User: What chemical problem does this site on the ArsR/SmtB family transcription factor from Spirosoma sp. KNUC1025 pose for a nanobody?

Target: MTDLTIDRVAEVLEAMAHPMRVRILATLAGKHHMTLGTLEQQLEISFPVLSSHLAQLKDQNILTSEYQGNEVCYSLADASLQKVASLLRAKYC

Starting nanobody: EVQLVESGGGVVQPGGSLRLSCVASRITSPIIIWAWYRQTPGNQRDWLATINRRGEAAYADSVKGRFTVSRDNAKNTVYLQMNSLRPEDTALYYCRDFATDYWGQGTLVTVSS

Predicted structure:
């Protein structure tokens, strides 16, 4: 394992290391995707708060987003991240 | 096919102000969530602000209180009003459709001294 790989893993873990970002990951666990509105409702937070956390997760490729009609949907970026999120959900939810 | 073009960058003294614009073209519907980012040499792009269709906005701590994002849906345009500029705000500024990987080309802001 190279020093660059270790640094990259640390960056990803730092992006996850916040209570709200952990809640976002746990909420998406086991789901294909969720709309922005549904995330706001389930997490009981407003767009400004949610969007700052989504930016941090998206910029580290932990989440992806796409249009579905006139709505924006979010999902975990890959199956490995789904496994991480599912473990977090099983442990704490 | 979406094209995003930033403008309004330039050279300004510390404490000065600039207003950046970004226009979307080749779109079939308005951008749902706009974002602004900036990039300094040798670093990744840093998120600065988002704004949704209702005009609700979020800001990074480093710019909160100094920068204001706004949008004009009729013109497919997002704006970034930058006040109280500091030398550390010197960067290439990008707009983005937050829901996609579509980015503008960037506009350079230099805060001298």

Expert: The binder has to cover nonpolar and aromatic side chains spread over helices and strands while accommodating the charged groups among them. All structures and binding effects here are computed predictions, not laboratory measurements. Swaps are always in the binder, and numbering runs sequentially along each chain, not by an antibody scheme.

User: The first step is I33V in CDR1, where isoleucine rests against target L36 and F47. What is predicted for complex formation?

Expert: It is predicted to be disfavoured, so the starting design stays. Valine keeps target F47 but loses L36, probably because it is one carbon shorter.

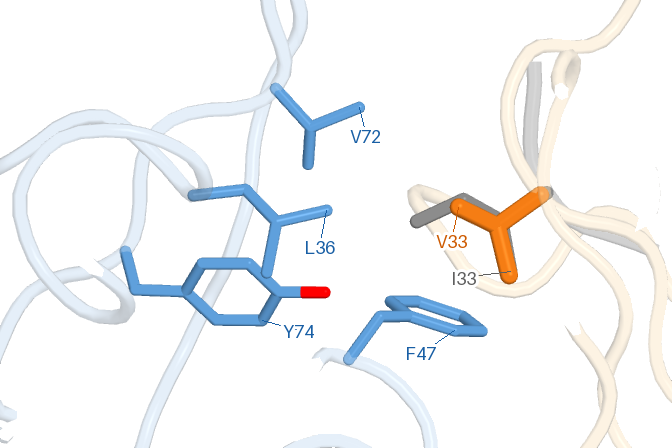
I33V near target L36, F47 and V72, with the old side chain gray, the new one orange and target residues blue. These views use one predicted model apiece and draw its polar contacts as dashes; the description keeps to bonds found in a majority of the models.

User: Binder N52 contacts target F47, and binder D97 touches and hydrogen-bonds to target Y67. N52I with D97L: gain, loss, or wash?

Expert: A large predicted loss. No reliable bound arrangement emerges, so the new contacts are unknown. Trading two polar groups for hydrocarbon may disturb the loops, but neither swap can be singled out.

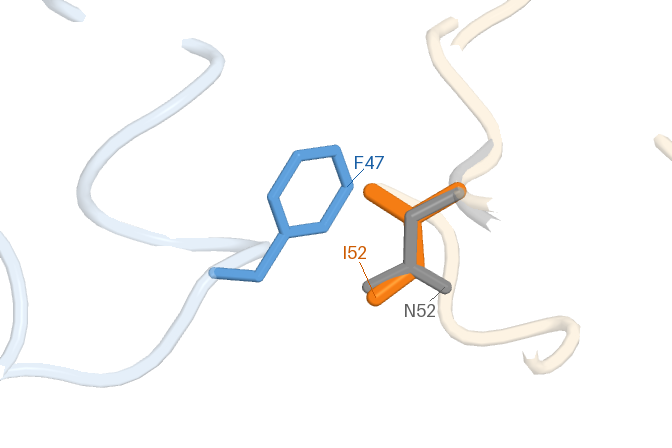
N52I beside target F47, with the variant laid onto the earlier design's pose.

User: In CDR3, F98 lies against target L54 and A55, with a backbone hydrogen bond to K58. Is F98W likely to make the binder stickier?

Expert: No, it is predicted to be less sticky. Tryptophan keeps those contacts and adds target S51 and Y74. The larger ring may fit awkwardly despite touching more.

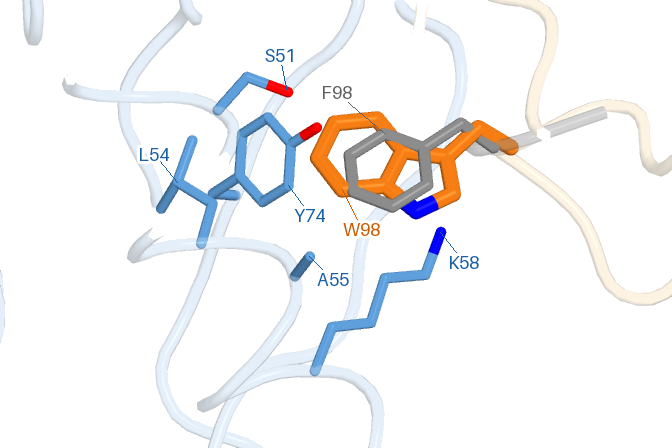
F98W among target S51, L54, A55, K58 and Y74.

User: Binder I31 grazes target Y67, and binder T100 leans on it. Does I31M with T100Y favour or disfavour binding?

Expert: The pair disfavours predicted binding. Methionine remains peripheral, while tyrosine contacts target E66 and Y67 and hydrogen-bonds to the Y67 backbone. These added contacts do not explain the decline.

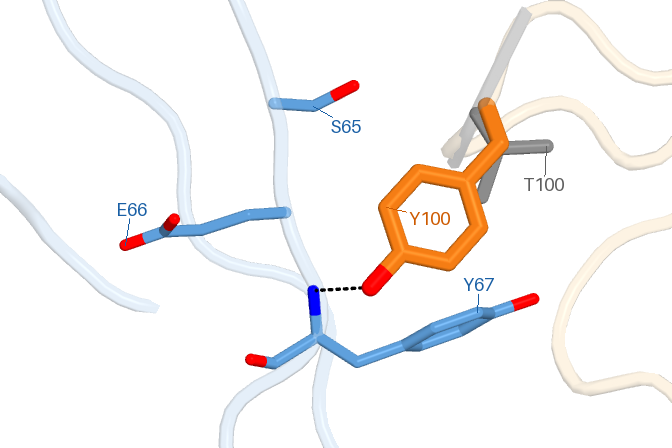
T100Y beside target S65, E66 and Y67.

User: Binder R96 forms a salt bridge with target D59 but sits near the target's positive K58. Would R96N be a gain or a loss?

Expert: A predicted loss. Asparagine makes no lasting target contact, and packing also disappears between binder Y37 and target D59, and binder I32 and target E71. The salt bridge seems to be worth more than relief from the repulsion.

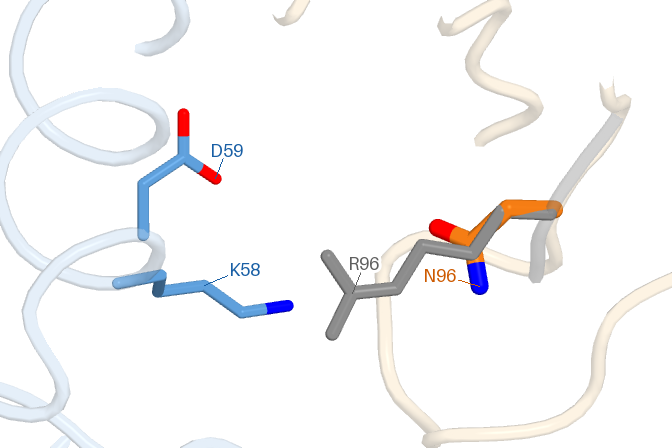
R96N near target K58 and D59.

User: Binder S29 has no stable target contact, and binder A58 sits against target P48. Does S29R with A58G reduce binding?

Expert: No, predicted binding increases, and both swaps carry forward into the best design so far. Arginine lies against target Y67 and hydrogen-bonds to the G69 backbone. Glycine only brushes target P48 and S51, while binder T50 gains packing against target F47 and S51. Arginine may add an anchor and glycine may let CDR2 settle closer, but their contributions cannot be separated.

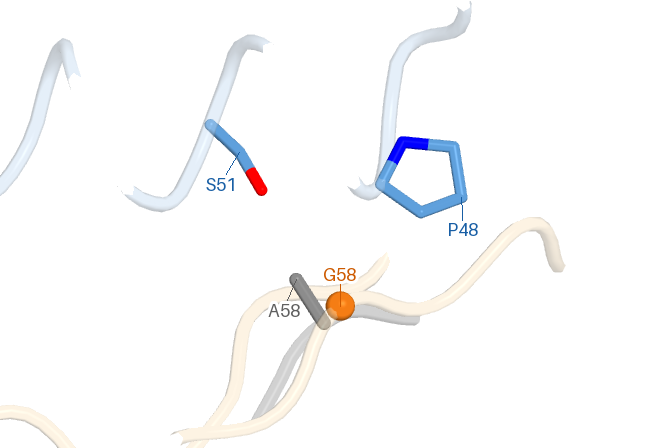
A58G beside target P48 and S51.

User: Binder A99 touches target Y67 and V72, with a backbone hydrogen bond to S65. Predict the effect of A99L on complex formation.

Expert: It is predicted to be strongly disfavoured. Leucine keeps those contacts, but binder T50 loses its packing against target S51, and binder E56 nears the target's like-charged E40. The extra bulk may shift how the binder sits.

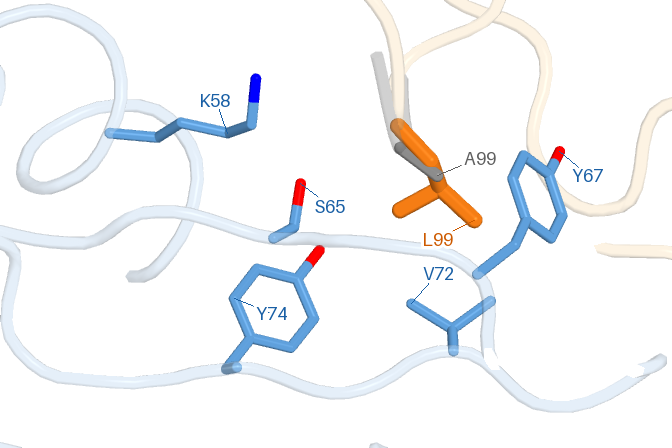
A99L among target S65, Y67, V72 and Y74.

User: Binder I51 skims target F47, while binder F98 rests on target L54 and A55. I51Y with F98Q: gain, loss, or wash?

Expert: A predicted loss. Tyrosine still only skims target F47, and glutamine has a backbone hydrogen bond to target K58 but loses the ring's packing. Target E40 gains a salt bridge with binder R54 and a like-charged neighbour in binder E56. Lost nonpolar contact is a plausible cause, though the swaps are not isolated.

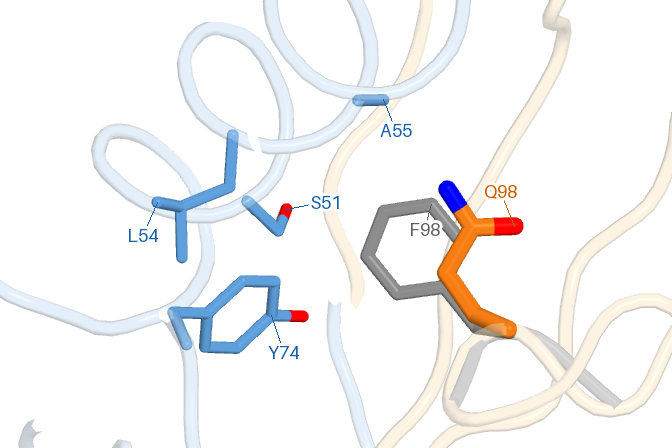
F98Q near target S51, L54, A55 and Y74.

User: Back to binder A99, against target Y67 and V72. Is A99V likely to make the binder stickier?

Expert: Yes, it is predicted to be stickier, and it joins S29R and A58G in the best design so far. Valine keeps alanine's contacts, including the backbone bond to target S65, and adds target E66. Binder F98 gains packing against target K58, although binder D97 loses its hold on target Y67. Compact, beta-branched valine may suit this strand where the longer leucine does not.

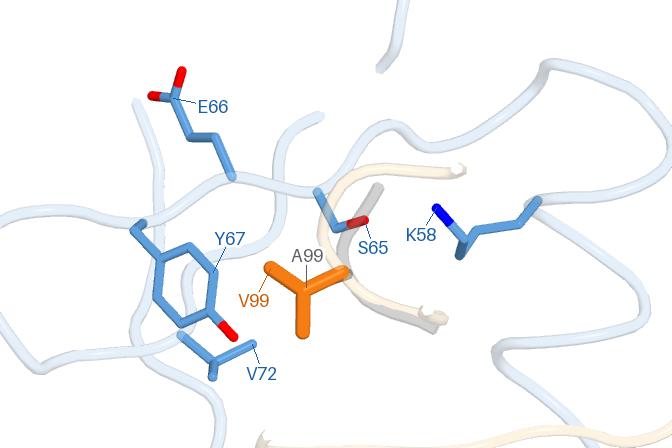
A99V among target K58, S65, E66, Y67 and V72.

User: Binder I32 contacts target Y67 and V72, and binder N52 contacts target F47. Comment on whether I32L with N52R favours binding.

Expert: It is predicted to make little difference, so neither swap is kept. Both retain their packing, while leucine adds a backbone hydrogen bond to target Y67 and arginine a salt bridge to target E40. Binder E56 also nears E40, which may offset the gains.

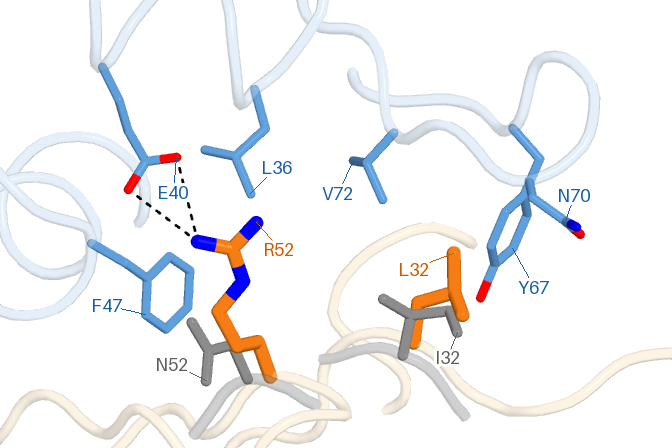
I32L and N52R with target E40, F47, Y67 and V72.

User: Would I32L be a gain or a loss with T100S instead? Both original residues touch target Y67.

Expert: Neither one, by prediction, and the pair is left out. Leucine again makes the backbone bond and also reaches target N70, while serine still touches Y67. Binder D97 regains target Y67 as binder F98 loses packing against target K58, perhaps an even trade.

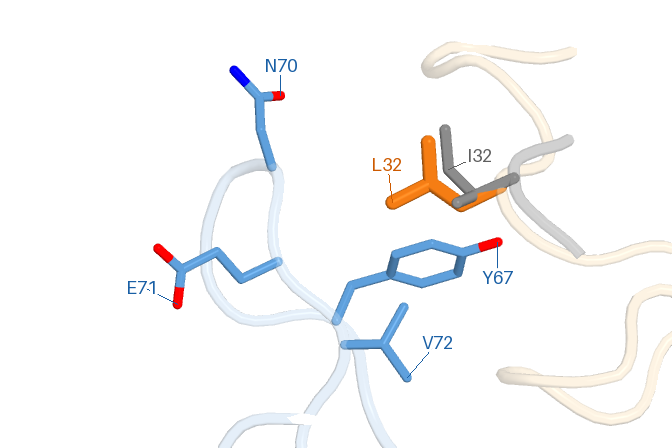
I32L near target Y67, N70, E71 and V72.

User: Does N52R alone, replacing the asparagine against target F47, reduce binding?

Expert: No, predicted binding holds, and the best design so far is unchanged. Arginine keeps target F47 and again bridges to target E40, with binder E56 close by. That repulsion, or the cost of taking charged groups out of water, may cancel the benefit.

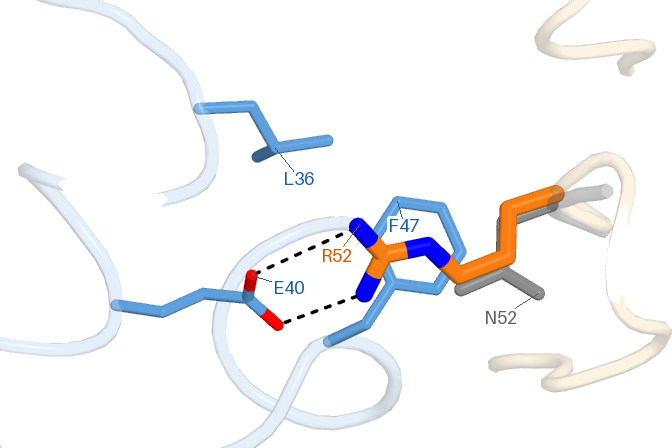
N52R near target L36, E40 and F47.

User: The next step pairs I51T with N52T, where isoleucine grazes target F47 and asparagine rests against it. What happens to complex formation?

Expert: It is predicted to be disfavoured. Binder T52 keeps target F47, T51 has no lasting target contact, and binder E56 approaches target E40. Isoleucine may help support CDR2 from within, but either swap could be responsible.

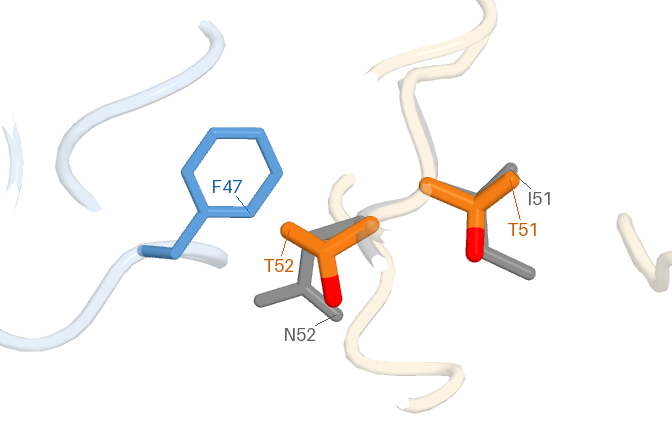
I51T and N52T beside target F47.

User: Binder F98 now contacts target L54, A55 and K58, with backbone hydrogen bonds to K58 and S65. F98Y: gain, loss, or wash?

Expert: A large predicted loss. Tyrosine gains a hydrogen bond to the target's A55 backbone but loses the L54 contact and the S65 bond. Accommodating the hydroxyl probably displaces the ring from its nonpolar seat.

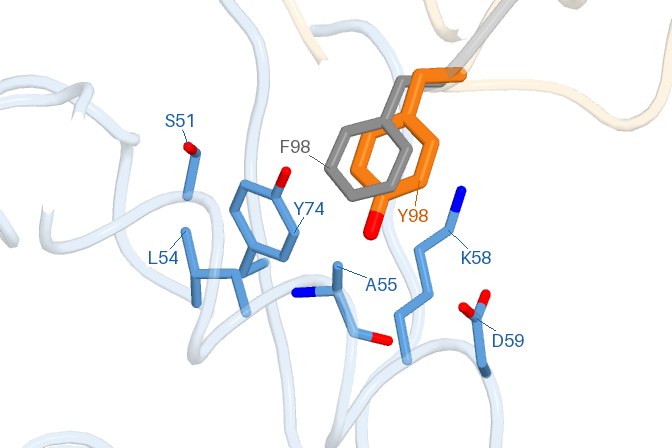
F98Y among target L54, A55, K58 and D59.

User: Is F98L, replacing that same ring against target L54, A55 and K58, likely to make the binder stickier?

Expert: No, it is expected to be less sticky. Leucine keeps both backbone bonds and contact with target K58, but loses L54 and A55. Being nonpolar seems insufficient without phenylalanine's reach and flat shape.

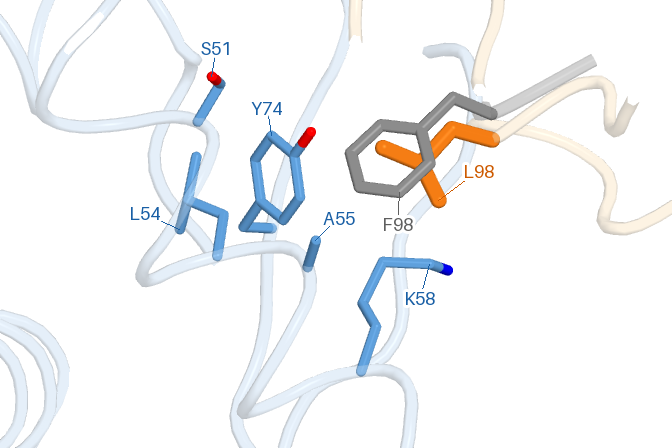
F98L among target L54, A55, K58 and Y74.

User: Binder A57 only brushes target P48. Does A57F favour or disfavour binding?

Expert: It strongly disfavours modelled binding. The ring makes only glancing contact with target F47 and P48, while binder E56 moves from target P48 to F47 and nears E40. The bulk may distort CDR2 with little packing in return.

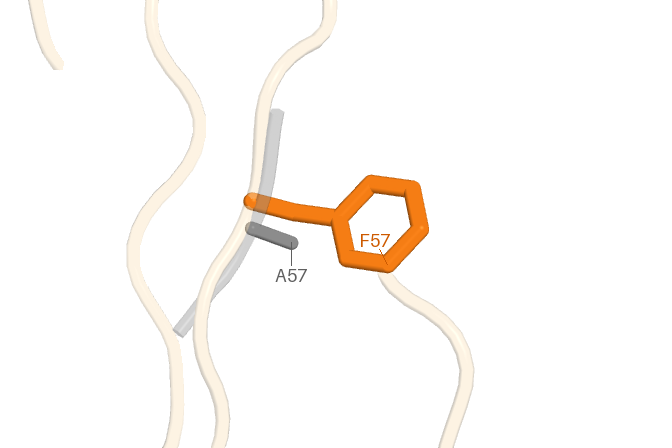
A57F, with no target residue close enough to be drawn.

User: Binder R29 lies against target Y67 and bonds to the G69 backbone, while binder D97 now just grazes Y67. Would R29M with D97I be a gain or a loss?

Expert: A large predicted loss, with the complex too uncertain for contacts to be read. Methionine cannot reproduce arginine's side-chain hydrogen bonding. Both variants that make binder D97 nonpolar lose a dependable pose, suggesting the aspartate supports CDR3, but each carries another swap.

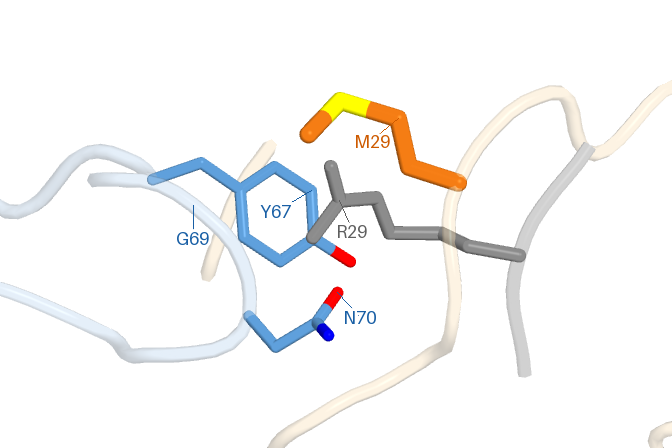
R29M near target Y67, G69 and N70.

User: Binder T100 leans on target Y67. Does T100S alone reduce binding?

Expert: No, predicted binding holds, though the swap is not kept. Serine has no persistent target contact, but binder D97 hydrogen-bonds to target Y67 and binder V99 gains packing against target S65. Those neighbours may compensate.

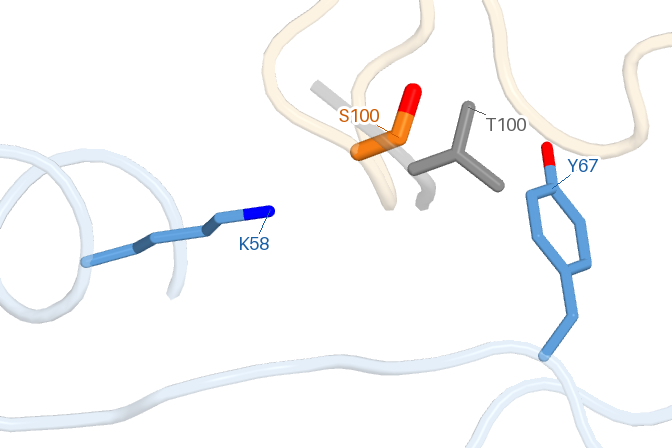
T100S near target K58 and Y67.

User: Binder G58 skims target P48 and S51, and binder F98 sits against target L54, A55 and K58. Predict the effect of G58P with F98L.

Expert: Complex formation is predicted to be strongly disfavoured. Proline contacts target P48, while leucine keeps only the backbone bond to target K58. Binder W47 and T50 lose packing against target A55 and S51, respectively. F98L alone costs less, so proline probably adds to the harm, perhaps by constraining the backbone.

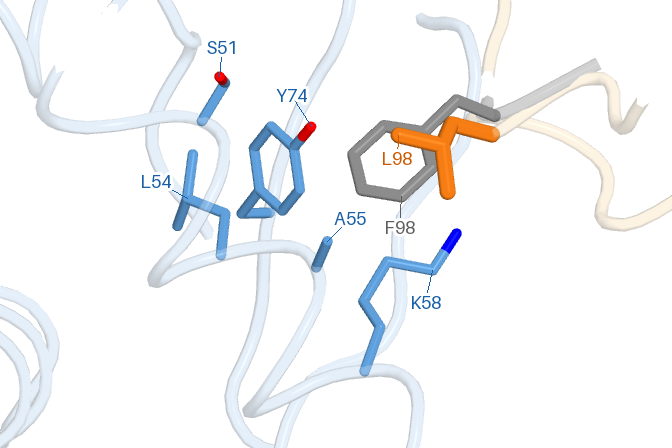
F98L near target S51, L54, A55 and K58.

User: Which design is best overall?

Expert: The one carrying S29R, A58G and A99V, which is predicted to bind far better than the start and has a confidently modelled interface.

Final nanobody: EVQLVESGGGVVQPGGSLRLSCVASRITRPIIIWAWYRQTPGNQRDWLATINRRGEAGYADSVKGRFTVSRDNAKNTVYLQMNSLRPEDTALYYCRDFVTDYWGQGTLVTVSS

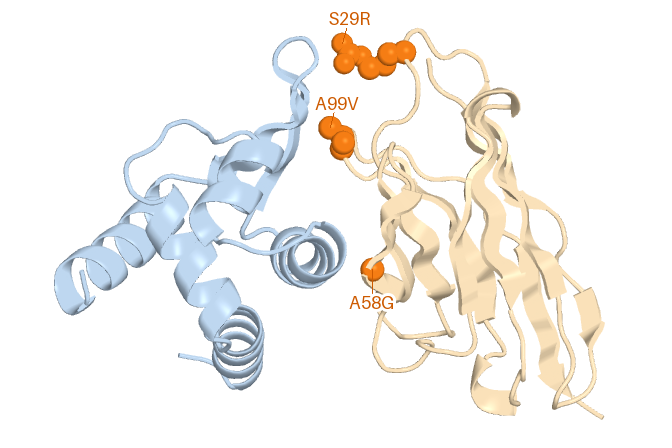
The whole final complex, with the target pale blue, the binder pale orange and side chains that differ from the start as orange spheres.

User: What does this target want from a binder?

Expert: The predictions favour a closely fitted CDR3. Binder position 98 does best as phenylalanine against target L54, A55 and K58, position 99 as compact valine along the target strand around Y67, and position 96 as arginine paired with target D59. In the final model, binder Y37 also bonds to target D59, and binder D101 pairs with target K58.

Around that core, they favour isoleucine at binder position 33 against target F47 and, as a pair, arginine at 29 reaching target Y67 and G69 with glycine at 58 beside target P48. The binder tolerates N52R and T100S, each with or without I32L, for no predicted gain.

They argue against larger, smaller or more polar replacements for binder F98, leucine at 99 and a bulky ring at 57. Less certainly, because the evidence comes from paired swaps, they also argue against proline at 58 and nonpolar residues at 97. An added contact seems to help little when it disturbs the existing fit.